# A minibinder against a bacterial acyl carrier protein

The target is a bacterial acyl carrier protein, a small protein that carries growing acyl chains between biosynthetic enzymes. The binder is a helical design of 91 residues.

Target sequence: MSTIAERVIKIVAEQLGVKEEEVTREKSFADDLGADELSIREILKAVEDEFDLKITRDGDDLDQTLSEDEARLSTVQAVIGYVNEHKA

Starting binder sequence: EPLLSDKVRRYKVKFYYEIIRALGKQIRKYPRILGRRALREARRLLRAAEHIVRTKGEAGRMTQSDAARFRKTIRRLIRILKRARRIAARQ

Predicted structure:
Amino acid sequence: MSTIAERVIKIVAEQLGVKEEEVTREKSFADDLGADELSIREILKAVEDEFDLKITRDGDDLDQTLSEDEARLSTVQAVIGYVNEHKA
Amino acid sequence: EPLLSDKVRRYKVKFYYEIIRALGKQIRKYPRILGRRALREARRLLRAAEHIVRTKGEAGRMTQSDAARFRKTIRRLIRILKRARRIAARQ
Repeated sequence: MSTIAERVIKIVAEQLGVKEEEVTREKSFADDLGADELSIREILKAVEDEFDLKITRDGDDLDQTLSEDEARLSTVQAVIGYVNEHKA
Repeated sequence: EPLLSDKVRRYKVKFYYEIIRALGKQIRKYPRILGRRALREARRLLRAAEHIVRTKGEAGRMTQSDAARFRKTIRRLIRILKRARRIAARQ
């Protein structure tokens, strides 16, 4: 049975098309994994579906919500922590 | 280049249609601020992004390169909208 961290890491690797060993908890999506704000939102949407959570914000202006979500959840650990807090 | 797994492709297709719908609404919100040229380009970019999803995503033939082309197209559209927002904020 996979931990929440292992499941999140797998999603990140799958969505970005990188090897799982490249994805570690401390990695920044933008700075370390080369993800843009769209890729980050893709990952968050996949995590929402995996854990049946609501992570991304709805709003009238997508460009604004992308930036806000990136600021909140900029690292792999931030996403793992969010899932742990809200799934429990 | 390998195809995306069905799981990854399904998530991307769902997400990409949400992006297309959201940006379509946003473009209609700002037509006067954008101006004719920028509005035409924004609409062109949105149509190009939708074409990728229809021809690659729905057909089950999407690769990471196809996804990157979608994101690049959408980033160009977002830059147009960010510029319009900055202009509106000064008024």

The target's site is largely acidic. It includes the helical residues E14, E42, D49, E50 and D63 and the loop residues D36, D60 and D61, alongside basic R41 and K45 and hydrophobic L38 and L62. The binder meets it with helices 1 and 3. Every structure and effect described here comes from computation, not measurement.

## F15W

The way I see it, F15W is a predicted non-event for binding. In binder helix 1, F15 lies against the target's R41, E42 and K45, whereas tryptophan keeps only K45. The larger ring seems tolerated but adds nothing, so the starting design remains the best design so far.

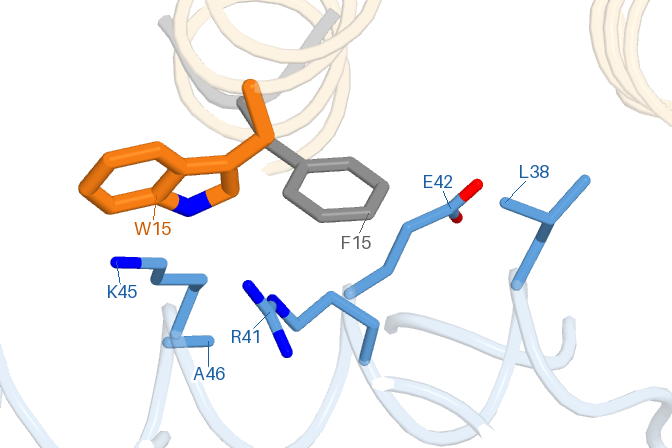
F15W near target R41, E42 and K45, with the old side chain gray, the new one orange and target residues blue. Dashes in these pictures mark polar contacts in a single prediction; the text counts only contacts that most of the models share.

## I74M/R75K

With I74M/R75K in place, the binder is predicted to bind about as well as before. In helix 3, methionine only grazes target L38, where isoleucine sat firmly, and lysine still touches target D36 but loses arginine's salt bridge. Binder I78 now reaches L38, perhaps compensating. Neither mutation is kept.

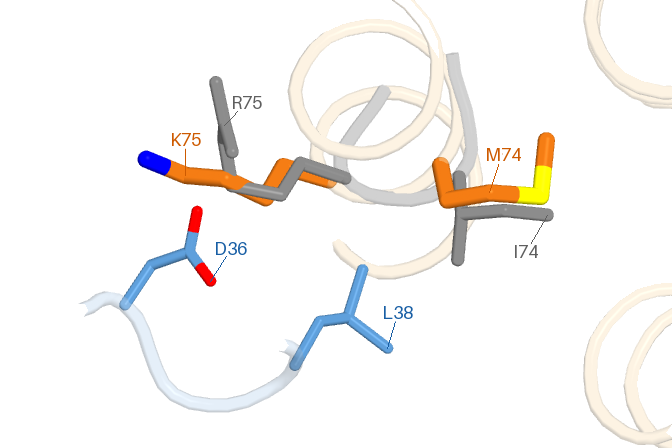
I74M/R75K beside target D36 and L38.

## Q64S/R85Y

Q64S/R85Y destabilizes the modelled complex. Binder Q64 rests on target G17, a contact the shorter serine loses. Binder R85 forms salt bridges with target D61 and D63, while tyrosine merely brushes D61. Helix 1 also loses polar contacts with those aspartates. Either mutation could be responsible, and both are dropped.

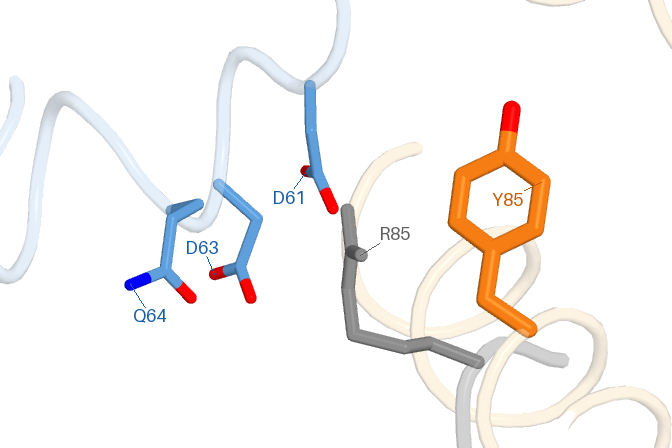
R85Y beside target D61, D63 and Q64.

## I19W/R71W

The complex bearing I19W/R71W is predicted to be far looser than with the best design so far. Binder I19 originally touches target L62, while binder R71 lies across target L38 and S39 and hydrogen-bonds to S39. The variant has no reliable pose. Two bulky rings may simply not fit, but there are no contacts to confirm this.

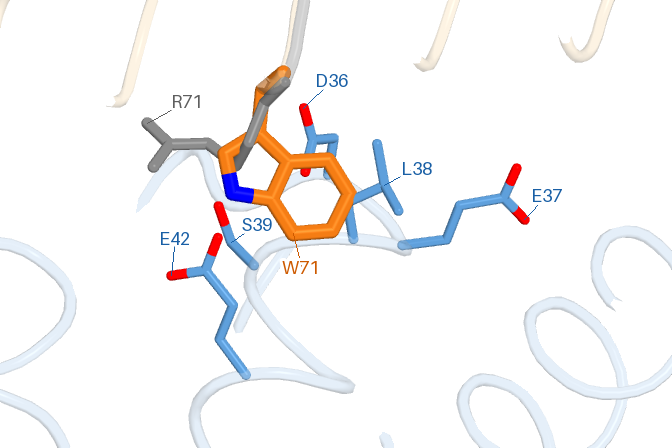
R71W laid onto the earlier design's pose, near target D36, L38, S39 and E42.

## V8Y/R71I

The V8Y/R71I variant is expected to lose much of its affinity. In helix 1, tyrosine improves on valine's glancing contact, meeting target E14 and Q15 and hydrogen-bonding to E14. Isoleucine at 71 keeps target L38 but loses S39, and binder K12 loses its hydrogen bond to the Q15 backbone. Removing a positive charge from an acidic site may outweigh the new contacts. The pair is discarded.

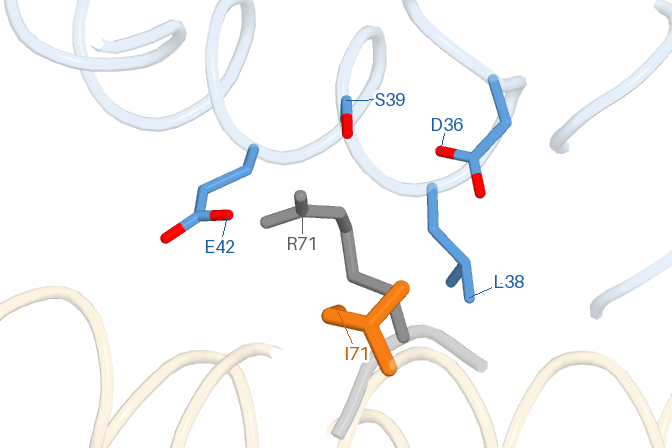
R71I beside target D36, L38, S39 and E42.

## I74Y

Evaluated alone, I74Y is predicted to bind more weakly than the best design so far. Tyrosine touches target L38 as isoleucine did, and binder F15 and F70 now join it. However, binder Q26 loses its hold on target D61, L62 and D63. The ring plausibly shifts the binder at the expense of those contacts, so isoleucine stays.

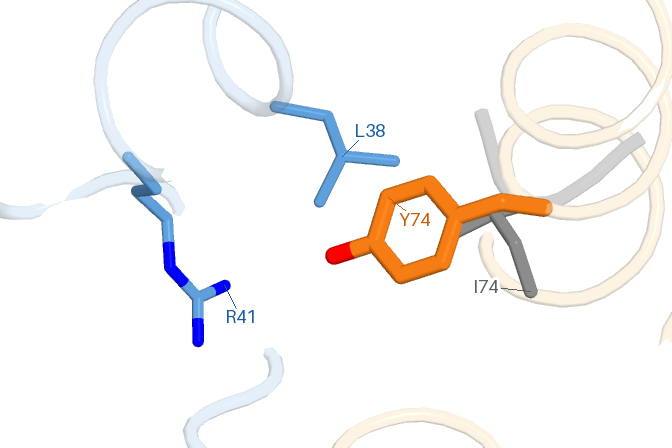
I74Y beside target L38 and R41.

## Y11R/A22K

As I read it, Y11R/A22K is a predicted gain for binding. In helix 1, Y11 touches target A46 and hydrogen-bonds to D49. Arginine keeps A46 and forms salt bridges with both D49 and E50. Lysine at 22 gives up alanine's contact with target L62 and sits near the like-charged target R41. The salt bridges are the likelier benefit, though neither mutation is tested alone. This becomes the best design so far.

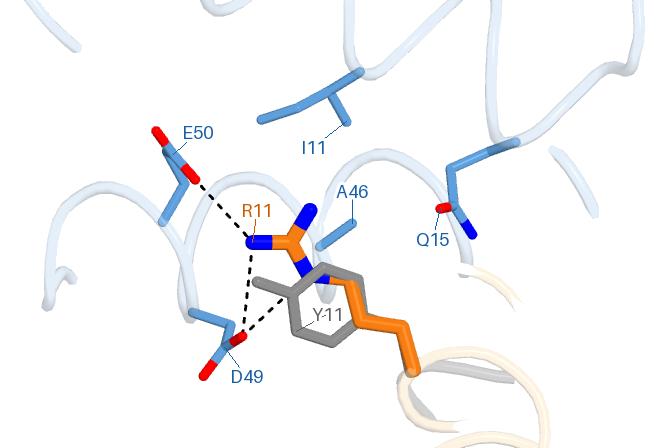
Y11R beside target A46, D49 and E50.

## F15W/R75E

With F15W/R75E in place, the binder is predicted to bind far worse. Tryptophan trades target R41 for L62 while retaining E42 and K45. Glutamate at 75 replaces a salt bridge to target D36 with a pair of like charges, and binder R11 loses its bridge to target D49. F15W alone was neutral in the starting design, so the charge reversal is the stronger suspect. Neither is kept.

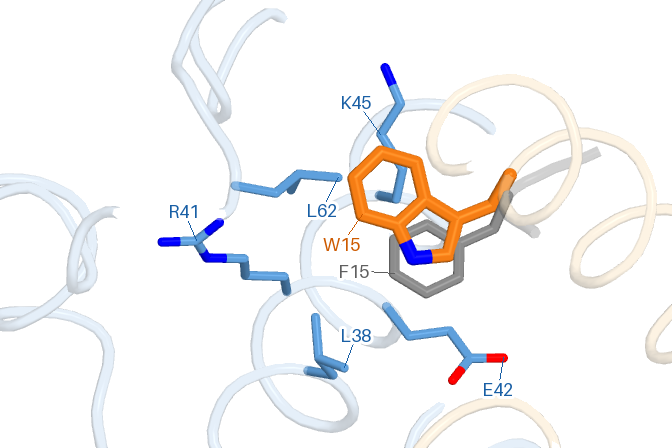
F15W among target L38, R41, E42, K45 and L62.

## Q26E/P31A

Q26E/P31A stabilizes the modelled complex. Glutamate in helix 1 keeps glutamine's contact with target D61 and its hydrogen bond to the L62 backbone, but loses the bond to D63 and brings negative charge near D61. Position 31 has no steady target contact before or after.

The benefit may be indirect. Binder K22 leaves target R41 to hydrogen-bond with the backbone of target G59 and D60, and replacing proline may steady the helix. Both mutations are carried forward.

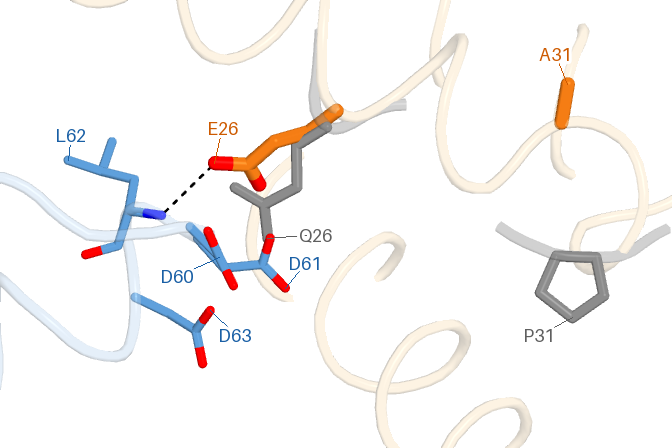
Q26E/P31A with target D60, D61, L62 and D63.

## E26I/R85E

The complex bearing E26I/R85E is predicted to be far looser than with the best design so far. Isoleucine touches target D60 and L62 but cannot make glutamate's hydrogen bond to the backbone. Glutamate at 85 exchanges salt bridges with target D61 and D63 for a like charge near D63. Binder I19 also loses target L62. Repulsion and lost anchoring may both contribute, and the pair is dropped.

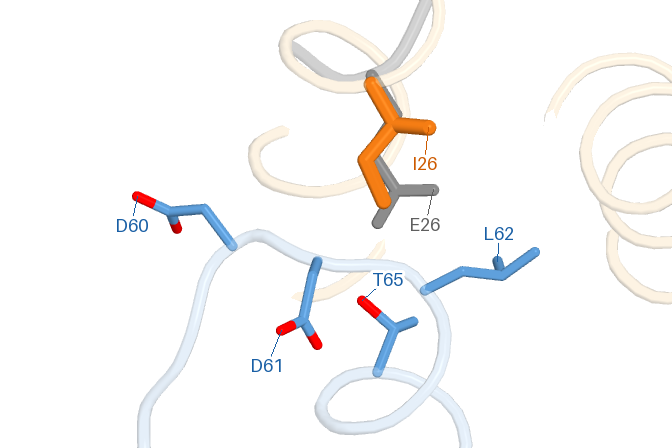
E26I beside target D60, D61, L62 and T65.

## F15L

The F15L variant is expected to gain affinity. Leucine lies against the same target residues as phenylalanine: R41, E42 and K45. Meanwhile binder R71 gains a salt bridge with target E42, and binder R11 settles against target D49. A smaller hydrophobic side chain may let these neighbors seat better. F15L joins the best design so far.

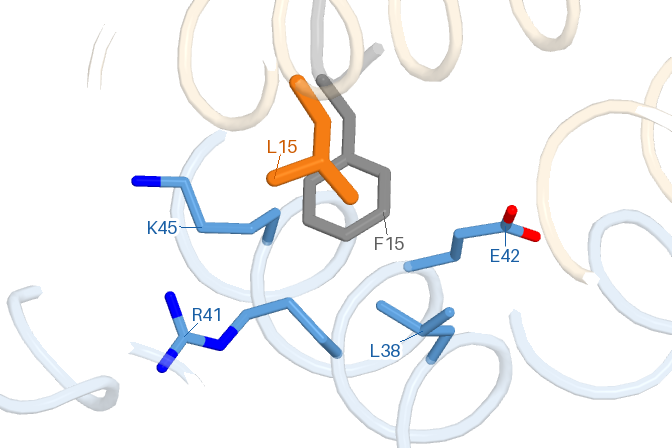
F15L beside target L38, R41, E42 and K45.

## K7Y/R71Q

When evaluated, K7Y/R71Q is predicted to bind far more weakly than the best design so far. Binder position 7 only grazes target E14 with either residue. R71 by now bridges target D36 and E42. Glutamine retains L38 and hydrogen-bonds to S39 and E42, but makes neither salt bridge, which suggests that hydrogen bonds cannot replace charge here. K7Y also removes a positive charge and may share the blame. Both are dropped.

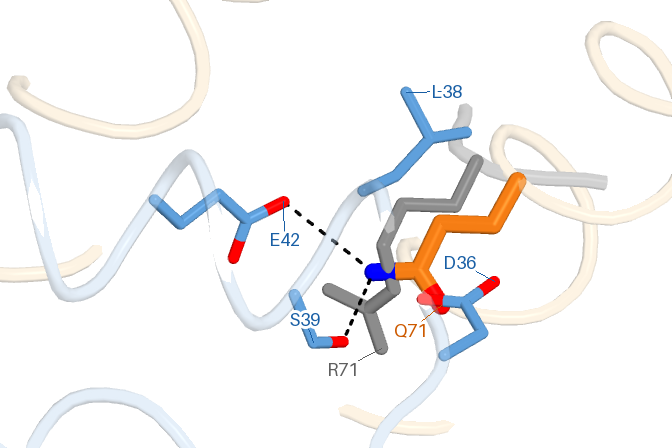
R71Q beside target D36, L38, S39 and E42.

## R85S

To my eye, R85S makes little difference to predicted binding. Serine gives up the salt bridges to target D61 and D63 and only skims D61. Binder K82 takes over a bridge to D63, and binder E26 no longer sits near that aspartate's like charge, which may offset the loss. The best design so far retains arginine.

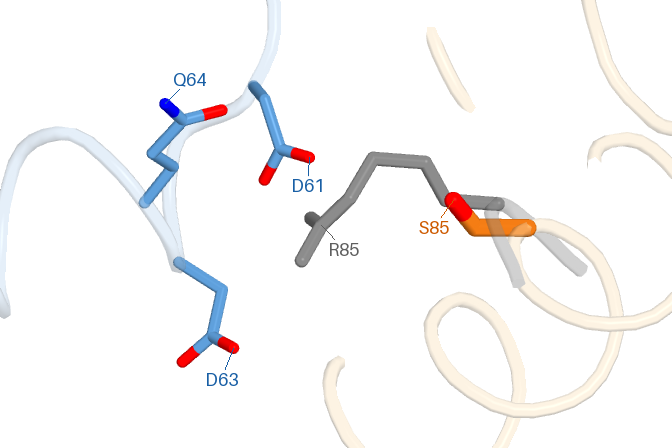
R85S beside target D61, D63 and Q64.

## K82T

With K82T in place, the binder is predicted to bind much the same. Lysine in helix 3 rests on target D63, which threonine scarcely reaches. Binder E26 loses contacts with target D61 and L62, while binder R75 gains target E37 and L38. The exchange appears even, and K82T is not kept.

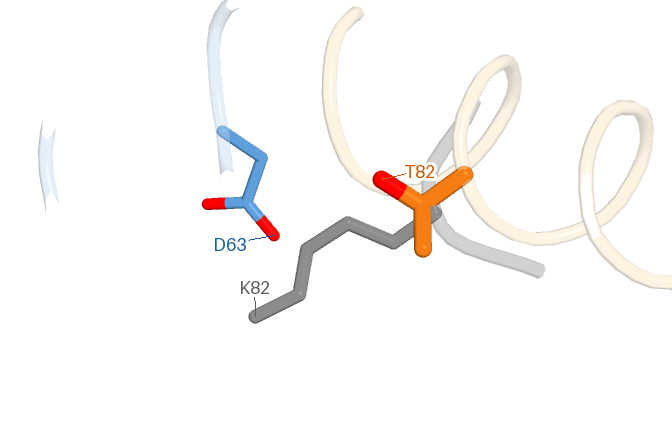
K82T beside target D63.

## R11E/R71Q

R11E/R71Q is predicted to destabilize the complex greatly. The two binder arginines supplied salt bridges to target D49 and E50 and to target D36 and E42, respectively. Without them no dependable pose emerges, so the likely cause, lost attraction to an acidic surface, cannot be checked against contacts. The pair is discarded.

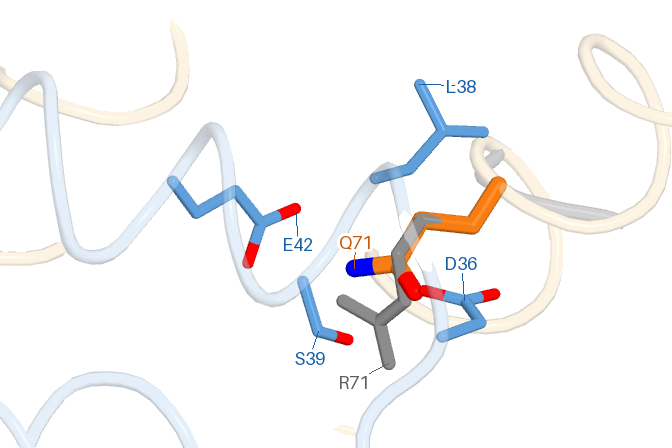
R71Q laid onto the earlier design's pose, near target D36, L38, S39 and E42.

## R11E/R71M

The complex bearing R11E/R71M is predicted to be far looser than with the best design so far. Glutamate at 11 hydrogen-bonds to target Q15 but faces the like charge of D49. Methionine at 71 touches target L38 and E42 without arginine's polar bonds. Both sets of salt bridges disappear, and hydrophobic contact seems a poor substitute. Neither mutation is kept.

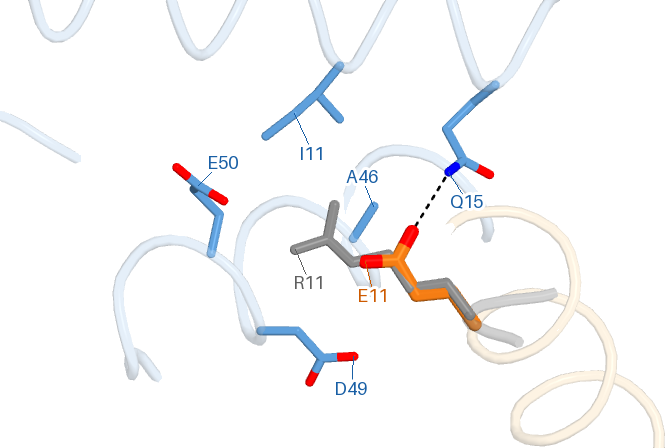
R11E beside target Q15, A46, D49 and E50.

## V8T/R85H

The V8T/R85H variant is expected to keep roughly the affinity of the best design so far. Threonine loosens valine's contact with target E14. Histidine touches target D61 but loses both of arginine's salt bridges. As with R85S, binder K82 bridges target D63, and binder K7 now pairs with target E50, possibly balancing the losses. The pair is not adopted.

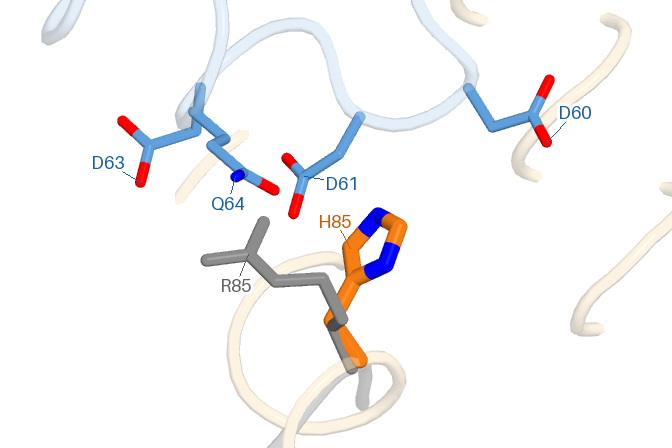
V8T/R85H at position 85, beside target D60, D61, D63 and Q64.

## What this target wants from a binder

The best design overall carries Y11R/F15L/A22K/Q26E/P31A. It is predicted to bind far better than the starting design, and its interface is modelled with confidence.

Final binder sequence: EPLLSDKVRRRKVKLYYEIIRKLGKEIRKYARILGRRALREARRLLRAAEHIVRTKGEAGRMTQSDAARFRKTIRRLIRILKRARRIAARQ

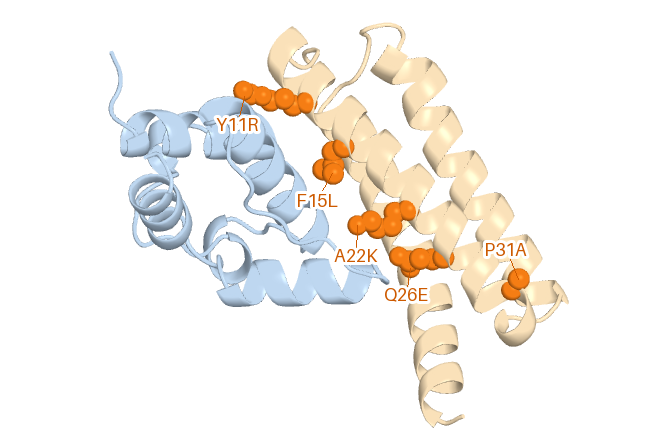
The final complex, with the target pale blue, the binder pale orange and side chains that differ from the start as orange spheres.

The predictions favor long, positive side chains facing the target's acids: binder R11 at D49 and E50, R71 at D36 and E42, and R75 at D36, where lysine also appears tolerated. Every variant lacking R71 fares far worse, although each carries a second mutation. Binder K12 and E18 add salt bridges to target E42 and K45.

Among these charges, the predictions favor moderately sized hydrophobic residues. Binder position 15 does better with leucine than with an aromatic ring, and position 74 does better with isoleucine than tyrosine against target L38. Binder I19, K22 and L23 cover target L62, while position 26 appears to suit a polar side chain that can hydrogen-bond to the L62 backbone.

Binder positions 82 and 85 are more forgiving, each tolerating a small neutral residue when changed alone. The predictions argue against bulky rings at 19, 71 and 74 and against glutamate at 11, 75 and 85, though most of that evidence comes from paired mutations. E26 shows that a nearby like charge can be tolerated, so each charge has to be judged in its own surroundings.